The target is a tetratricopeptide repeat-containing protein from Microbacteriaceae.

Target sequence: MLLRLLGRLDEAYEVANEAVRQARFTGDREQLLGARIRRAQVLQYQGKTDEAVVELTGCVDEARGREWTGLEAFAVQSRGKVHFDAGDYENALADMTAAVFLREKLGASPAEIQAALTAVAVVQSALEAQRASAWAPGSGSGSESRSEPNDEGGGDHA

Starting minibinder, 64 residues: SIEEAIEEIKEYKRIFDEAYAKASSEEEKKEVISIKLKVAAAILEEARKNGNLEVIKLVFNFLQ

Structure prediction before any mutation:
Amino acid sequence: MLLRLLGRLDEAYEVANEAVRQARFTGDREQLLGARIRRAQVLQYQGKTDEAVVELTGCVDEARGREWTGLEAFAVQSRGKVHFDAGDYENALADMTAAVFLREKLGASPAEIQAALTAVAVVQSALEAQRASAWAPGSGSGSESRSEPNDEGGGDHA
Amino acid sequence: SIEEAIEEIKEYKRIFDEAYAKASSEEEKKEVISIKLKVAAAILEEARKNGNLEVIKLVFNFLQ
Repeated sequence: MLLRLLGRLDEAYEVANEAVRQARFTGDREQLLGARIRRAQVLQYQGKTDEAVVELTGCVDEARGREWTGLEAFAVQSRGKVHFDAGDYENALADMTAAVFLREKLGASPAEIQAALTAVAVVQSALEAQRASAWAPGSGSGSESRSEPNDEGGGDHA
Repeated sequence: SIEEAIEEIKEYKRIFDEAYAKASSEEEKKEVISIKLKVAAAILEEARKNGNLEVIKLVFNFLQ
């Protein structure tokens, strides 16, 4: 973790990749999937956003197909974080909301559910702030405001 | 300043992560999480008043 903070992200990737190799040798498929998710987080820190999303989507699909609901929640939340860091707050909101549902399915404690809901609220706030900024500073929406919700053709296109 | 807010929130994350890692019981872990969420909610409420996206992003990373 410190290596990523010091900008040595290639070394962090090699450590994460070694963890994947070690998990493969154990034959524990759940451990392997967890290691793949953590490696995808390093891809995100390397700025390889699209690659991280692709890998995490594969992890979500495998966890769901194997009914590993805990790993599905972890992978979905991790993908939501990648979307959030990339400024894609709509997809981040979808993933963080899905993570709440998965944690409820797992019987997560009230504290864990509250933490997940707090993250959803933060993502929703970011989306709202992004949309408000698009309308305030020089948005091209010069239609007269005389029409009450006059936005049929110029509506919120988020 | 925003730079001061950034450093303060990063320090809070380090403190809460360390406290969680050192917690010896589920009661201690729940207490650490409860305080962390109260801090996050307070910062988020202030950031929402102005649509301050940069601070909202910091709260997100704080929760991670």

All structures and effects on binding described here are computed predictions, not measurements.

The first candidate, with the binder mutations R48S and F60M, is predicted to be a worse binder than the starting design. On helix 3, F60 lies against the target's K81, F84, M96, V122 and V123; methionine picks up A119 but gives up M96 and V123. On helix 2, S48 hydrogen-bonds to target S125, which R48 only grazes. Losing the aromatic ring is a plausible cost, though the two mutations are not separated. The starting design remains the reference, meaning the best design so far and the parent of the next candidate.

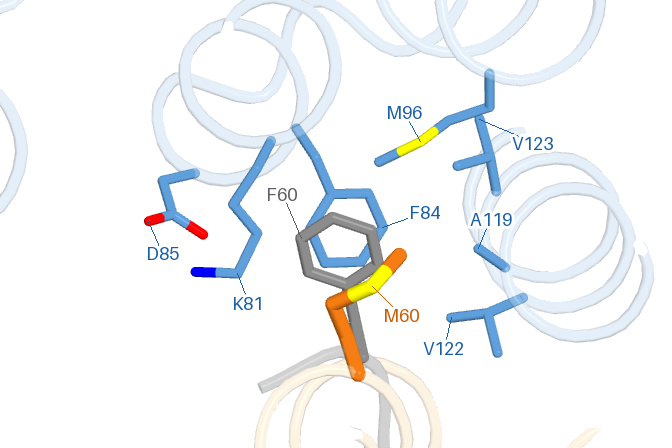
F60M near target K81, F84, M96, A119, V122 and V123, with the old side chain gray, the new one orange and target residues blue. Throughout, dashed lines are the polar contacts of just the one model drawn; only those that persist from model to model count as bonds in the text.

For the binder carrying A41R, predicted association with the target is favored over the reference. A41, on helix 2, has no lasting contact with the target, whereas the longer arginine just reaches target T118. Bringing a polar tip near that hydroxyl may help, although so light a contact explains little. A41R is carried forward.

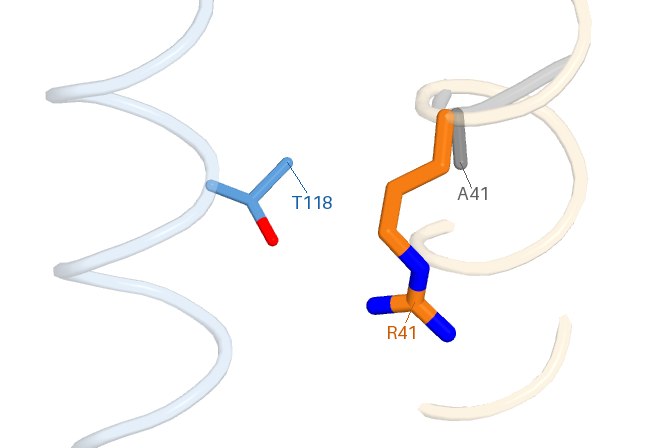
A41R beside target T118.

With I56S and K57I included, the binder is expected to underperform the reference by a wide margin. In the reference, these helix 3 residues cover target V122, S125 and A126 (I56) and target F84 (K57). The candidate cannot be placed reliably on the target, so its contacts are unknown. Serine would remove nonpolar bulk, and branched isoleucine may not lie along the ring as lysine can. Both mutations are dropped.

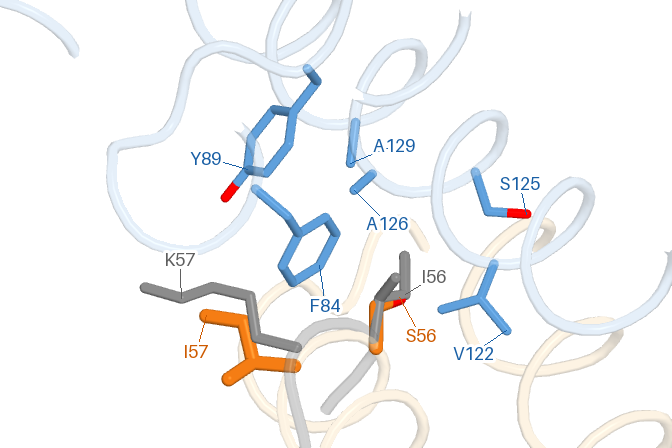
I56S and K57I laid onto the reference pose, with target F84, V122, S125 and A126.

Against this target, the V59I candidate is modelled as about as good a binder as the reference. Either side chain at this helix 3 position rests on target V122, and the added carbon finds no new partner. V59 stays.

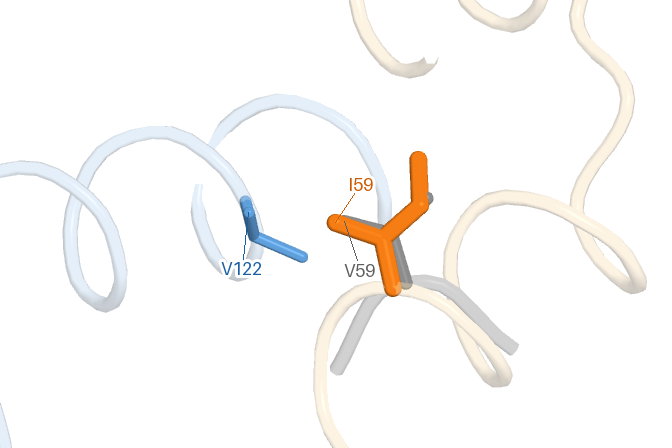
V59I beside target V122.

When the binder carries R48N and I56M, its computed association is disfavored relative to the reference. N48 hydrogen-bonds to target S125, where R48 lies against it. M56 keeps target S125 and A126 but exchanges V122 for A129, shifting its contacts along the target helix. Trading a valine for a smaller alanine may bury less nonpolar surface, though R48N could share the blame. Neither is kept.

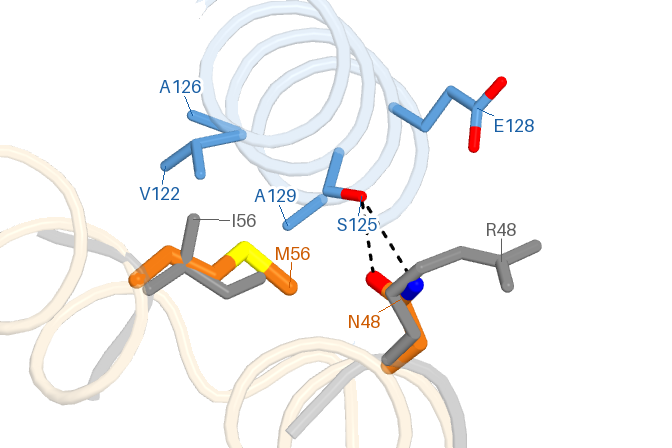
I56M and R48N with target V122, S125, A126, E128 and A129.

A binder that includes L44A and G51D is predicted to fall short of the reference. L44, on helix 2, spans target A121 and V122, while alanine reaches only V122. In the loop, D51 brushes target A129, as glycine does, and also A132. Elsewhere, R48 gains a salt bridge to target E128 and L63 meets target V122, but F60 loses that valine. The new contacts apparently do not offset the thinner packing or the loss of a flexible glycine, and the reference stands.

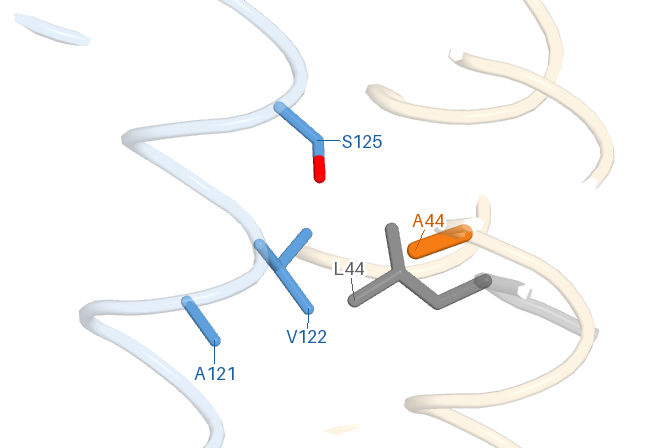
L44A with target A121, V122 and S125.

The candidate with R41T and L44F is predicted to be a far worse binder than the reference. T41 grazes target T118 as arginine does, and F44 adds target S125 to leucine's A121 and V122. I33 also gains target A111 and Q64 hydrogen-bonds to target Q77, but F60 again loses target V122. The larger ring may disturb the fit around that valine, although its effect cannot be separated from removing the arginine. Both mutations are discarded.

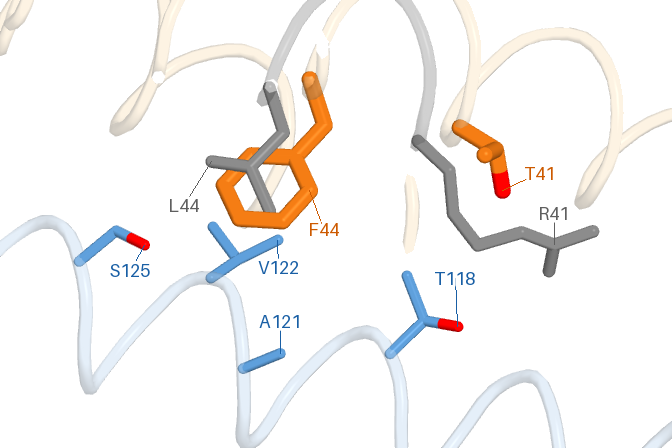
L44F and R41T with target T118, A121, V122 and S125.

For the binder carrying L63R, modelled association is strongly disfavored relative to the reference. L63, at the end of helix 3, sits on target T118 and A119. Arginine holds no stable contact, and the binder adopts another pose, which suggests that this compact, uncharged patch accommodates a long charged side chain poorly. L63 is retained.

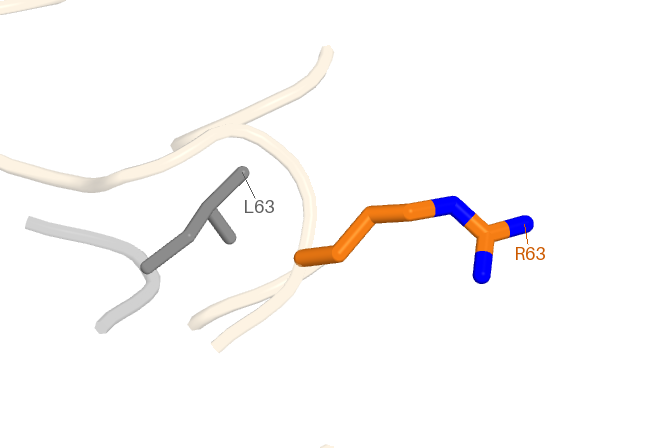
L63R, with the reference binder laid onto the new pose.

As long as K57N is included, the binder is expected to trail the reference badly. K57 lies on target F84, and with asparagine there no dependable pose emerges. This single mutation shows how sensitive the position is. Lysine's methylene chain probably covers the aromatic ring in a way that a short amide cannot. K57 stays.

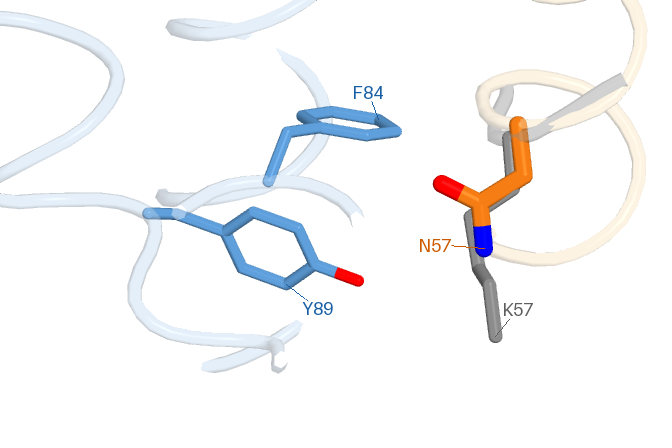
K57N laid onto the reference pose, with target F84 and Y89.

Toward the target, the candidate with L53W and K57V is computed to be a much poorer binder than the reference. L53, early in helix 3, fits among target Y89, A126 and A129. The candidate has no trustworthy placement from which to read new contacts. Tryptophan may be too large, but replacing K57 on target F84 could account for the result alone. Neither mutation is carried forward.

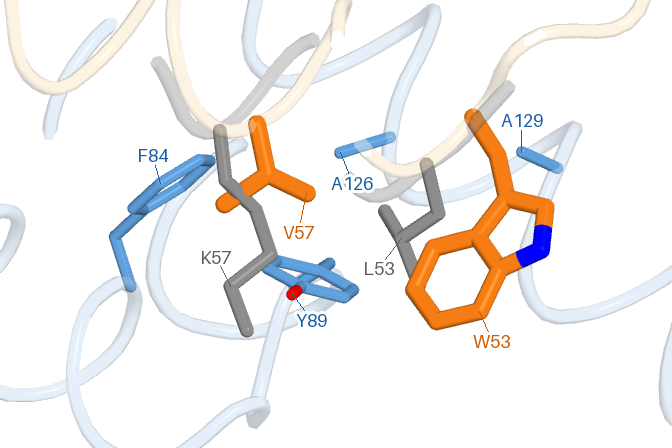
L53W and K57V laid onto the reference pose, with target F84, Y89, A126 and A129.

With K57E and F60K in the binder, predicted association is heavily disfavored relative to the reference. The pose changes, and neither position keeps a stable contact. Both original residues touch target F84, and F60 also covers target M96, V122 and V123, a nonpolar surface likely to suit a charged group poorly. The reference is unchanged.

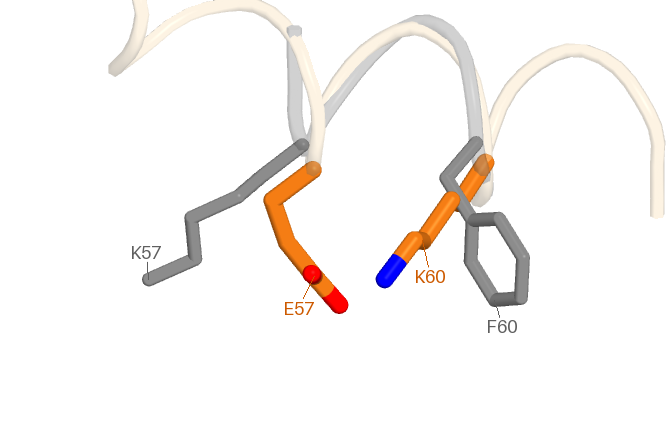
F60K and K57E, with the reference binder laid onto the new pose.

With I2L and N50K included, the binder is predicted to outbind the reference. Position 2 is on helix 1 and position 50 ends helix 2. Neither has a persistent target contact before or after mutation, so the contacts do not explain the gain. The pair enters the reference together.

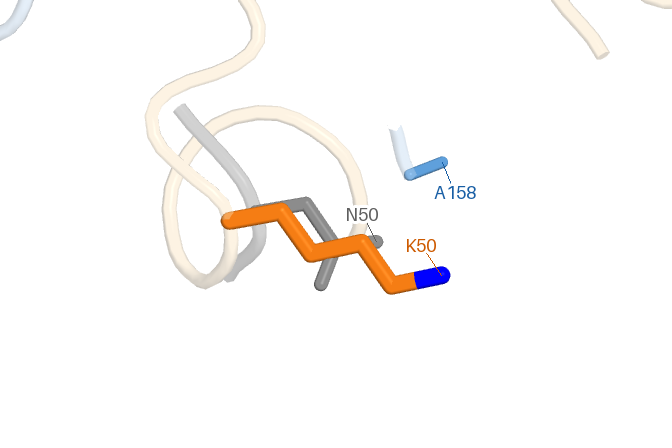
N50K with target A158.

The candidate with N52I and L53F is modelled as a far worse binder than the reference. Loop position 52 stays off the target, and F53 touches the same target residues as leucine: Y89, A126 and A129. R48 gains a hydrogen bond to target S125 and a salt bridge to target E128, but I56 loses target V122. The bulkier ring may lift helix 3, or isoleucine may strain the loop. Both mutations are dropped.

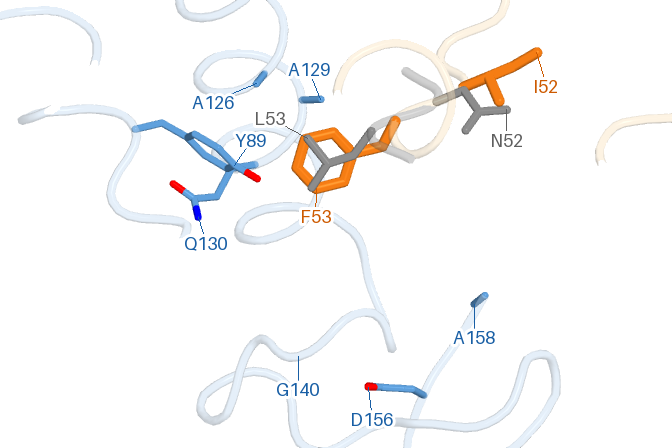
L53F and N52I with target residues including Y89, A126, A129 and Q130.

For the binder carrying Q64M, computed association is on par with the reference. The C-terminal glutamine leans on target K81, and methionine adds target Q77. An extra contact at a presumably mobile chain end seems to be worth little, and Q64 is kept.

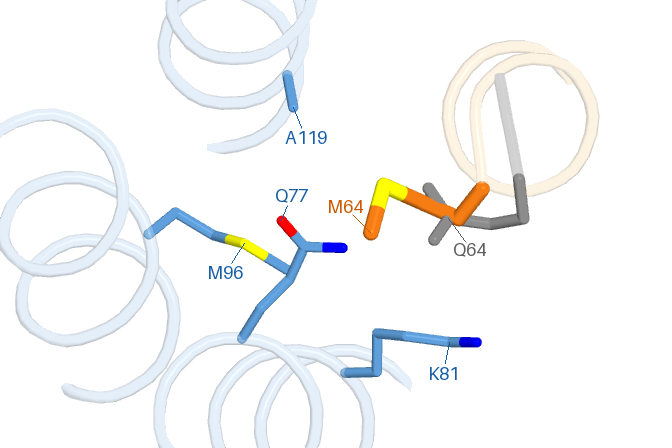
Q64M with target Q77, K81, M96 and A119.

Once K30A and S34L are included, the binder is expected to outbind the reference. Neither original helix 2 residue engages the target consistently. L34 now rests on target A111 and Q114, A30 grazes A111, and the binder's I33 also settles against that alanine. The nonpolar interface thus extends toward the start of helix 2. Leucine looks like the larger contributor, but it is not tested alone. Both mutations are carried forward.

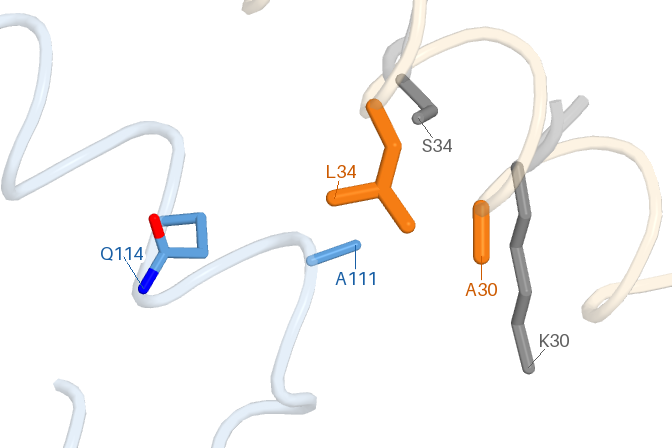
S34L and K30A with target A111 and Q114.

Regarding the target, the A30M candidate is predicted to be about as good a binder as the reference. Methionine makes fuller contact with target A111 than alanine does, perhaps to little effect because the binder's I33 and L34 already cover it. A30 stays.

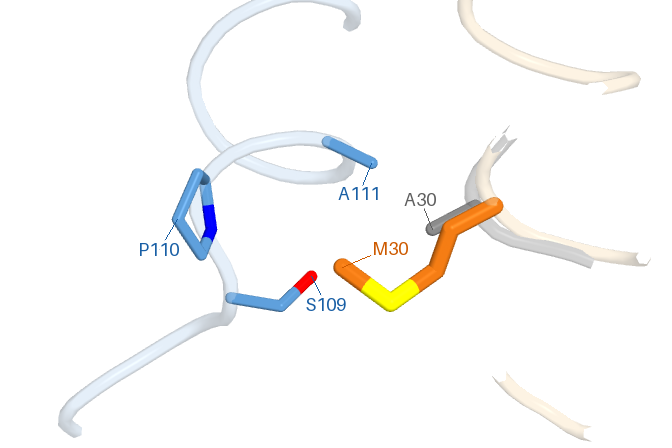
A30M with target S109, P110 and A111.

When the binder carries R41L and R48L, modelled association is strongly disfavored relative to the reference. In the current reference, R41 hydrogen-bonds to target Q114 and T118, and R48 lies along target S125. The candidate finds no reliable pose. Leucine side chains are shorter and cannot form hydrogen bonds, so they probably match these polar partners poorly, though the share of each mutation is unknown. Both arginines remain.

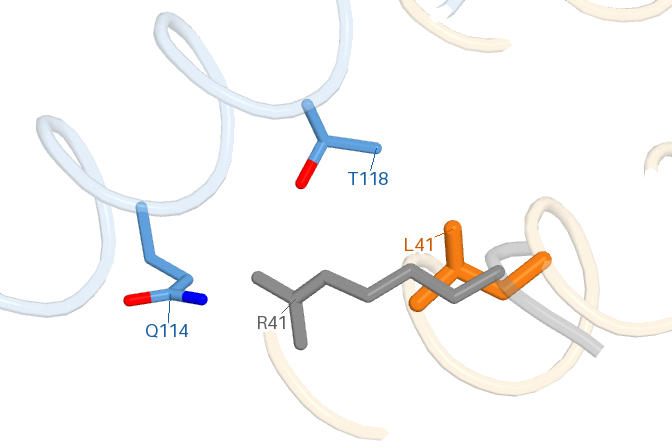
R41L with target Q114 and T118.

A binder that includes L53V and F60L is predicted to fall far behind the reference. V53 loses target Y89 and A126 and only skims A129. L60 keeps target K81 and F84 and adds A119, but no longer reaches M96, V122 or V123. I56 also comes off target V122. Both replacements are nonpolar but smaller, suggesting that hydrophobicity without enough reach is insufficient. Neither is kept.

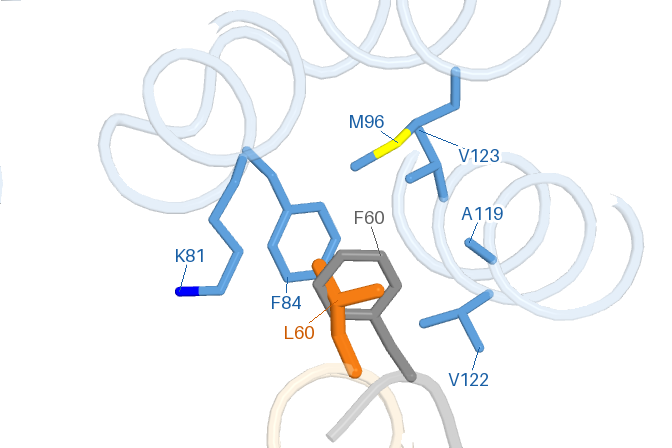
F60L with target K81, F84, M96, A119, V122 and V123.

The F60Q candidate is computed to be a far worse binder than the reference, and its position on the target is too uncertain to assign contacts. A polar amide presumably cannot replace the broad ring that bridges target K81, F84, M96, V122 and V123. Here the loss belongs to position 60 alone, and F60 stays.

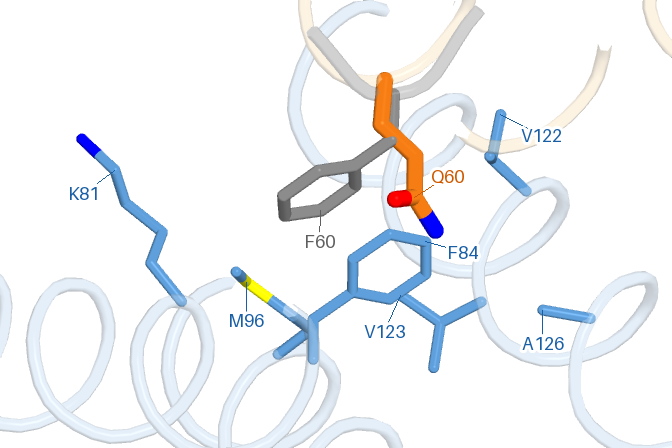
F60Q laid onto the reference pose, with target K81, F84, M96, V122 and V123.

The best design overall carries I2L, K30A, S34L, A41R and N50K. It is predicted to bind far better than the starting design, and its interface is modelled with confidence.

Final sequence: SLEEAIEEIKEYKRIFDEAYAKASSEEEKAEVILIKLKVARAILEEARKKGNLEVIKLVFNFLQ

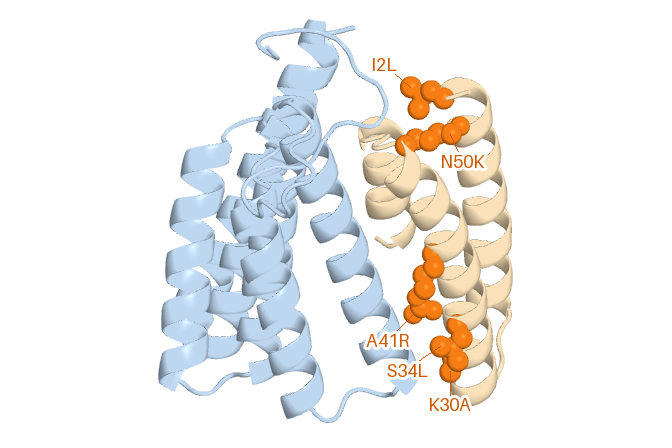
The whole final complex, with the target pale blue, the binder pale orange and side chains that differ from the start as orange spheres.

For this target, the predictions favor a closely fitted, mostly nonpolar face built from binder helices 2 and 3. On helix 3, they favor phenylalanine at 60 against target F84, M96, V122 and V123, and lysine at 57 along target F84. Medium-sized aliphatic side chains complete the core: L53 by target Y89, L44 and I56 around target V122, and L63 on target T118. Helix 2 does best with long polar side chains facing polar partners, R41 toward target Q114 and T118 and R48 along target S125, and with L34 and I33 extending the packing to target A111. Single mutations support the choices at 41, 57, 60 and 63; the rest depend on paired mutations or contacts alone, and the benefit of I2L with N50K is unexplained.

The predictions argue against polar or smaller residues at 60, a shorter side chain at 57, arginine at 63 and, less certainly, size changes at 44 and 53. Every candidate in which position 56 or 60 is seen to lose target V122 fares worse, even when it gains a hydrogen bond or salt bridge elsewhere. Extra nonpolar bulk at 30, 59 or 64 is tolerated but brings no predicted gain.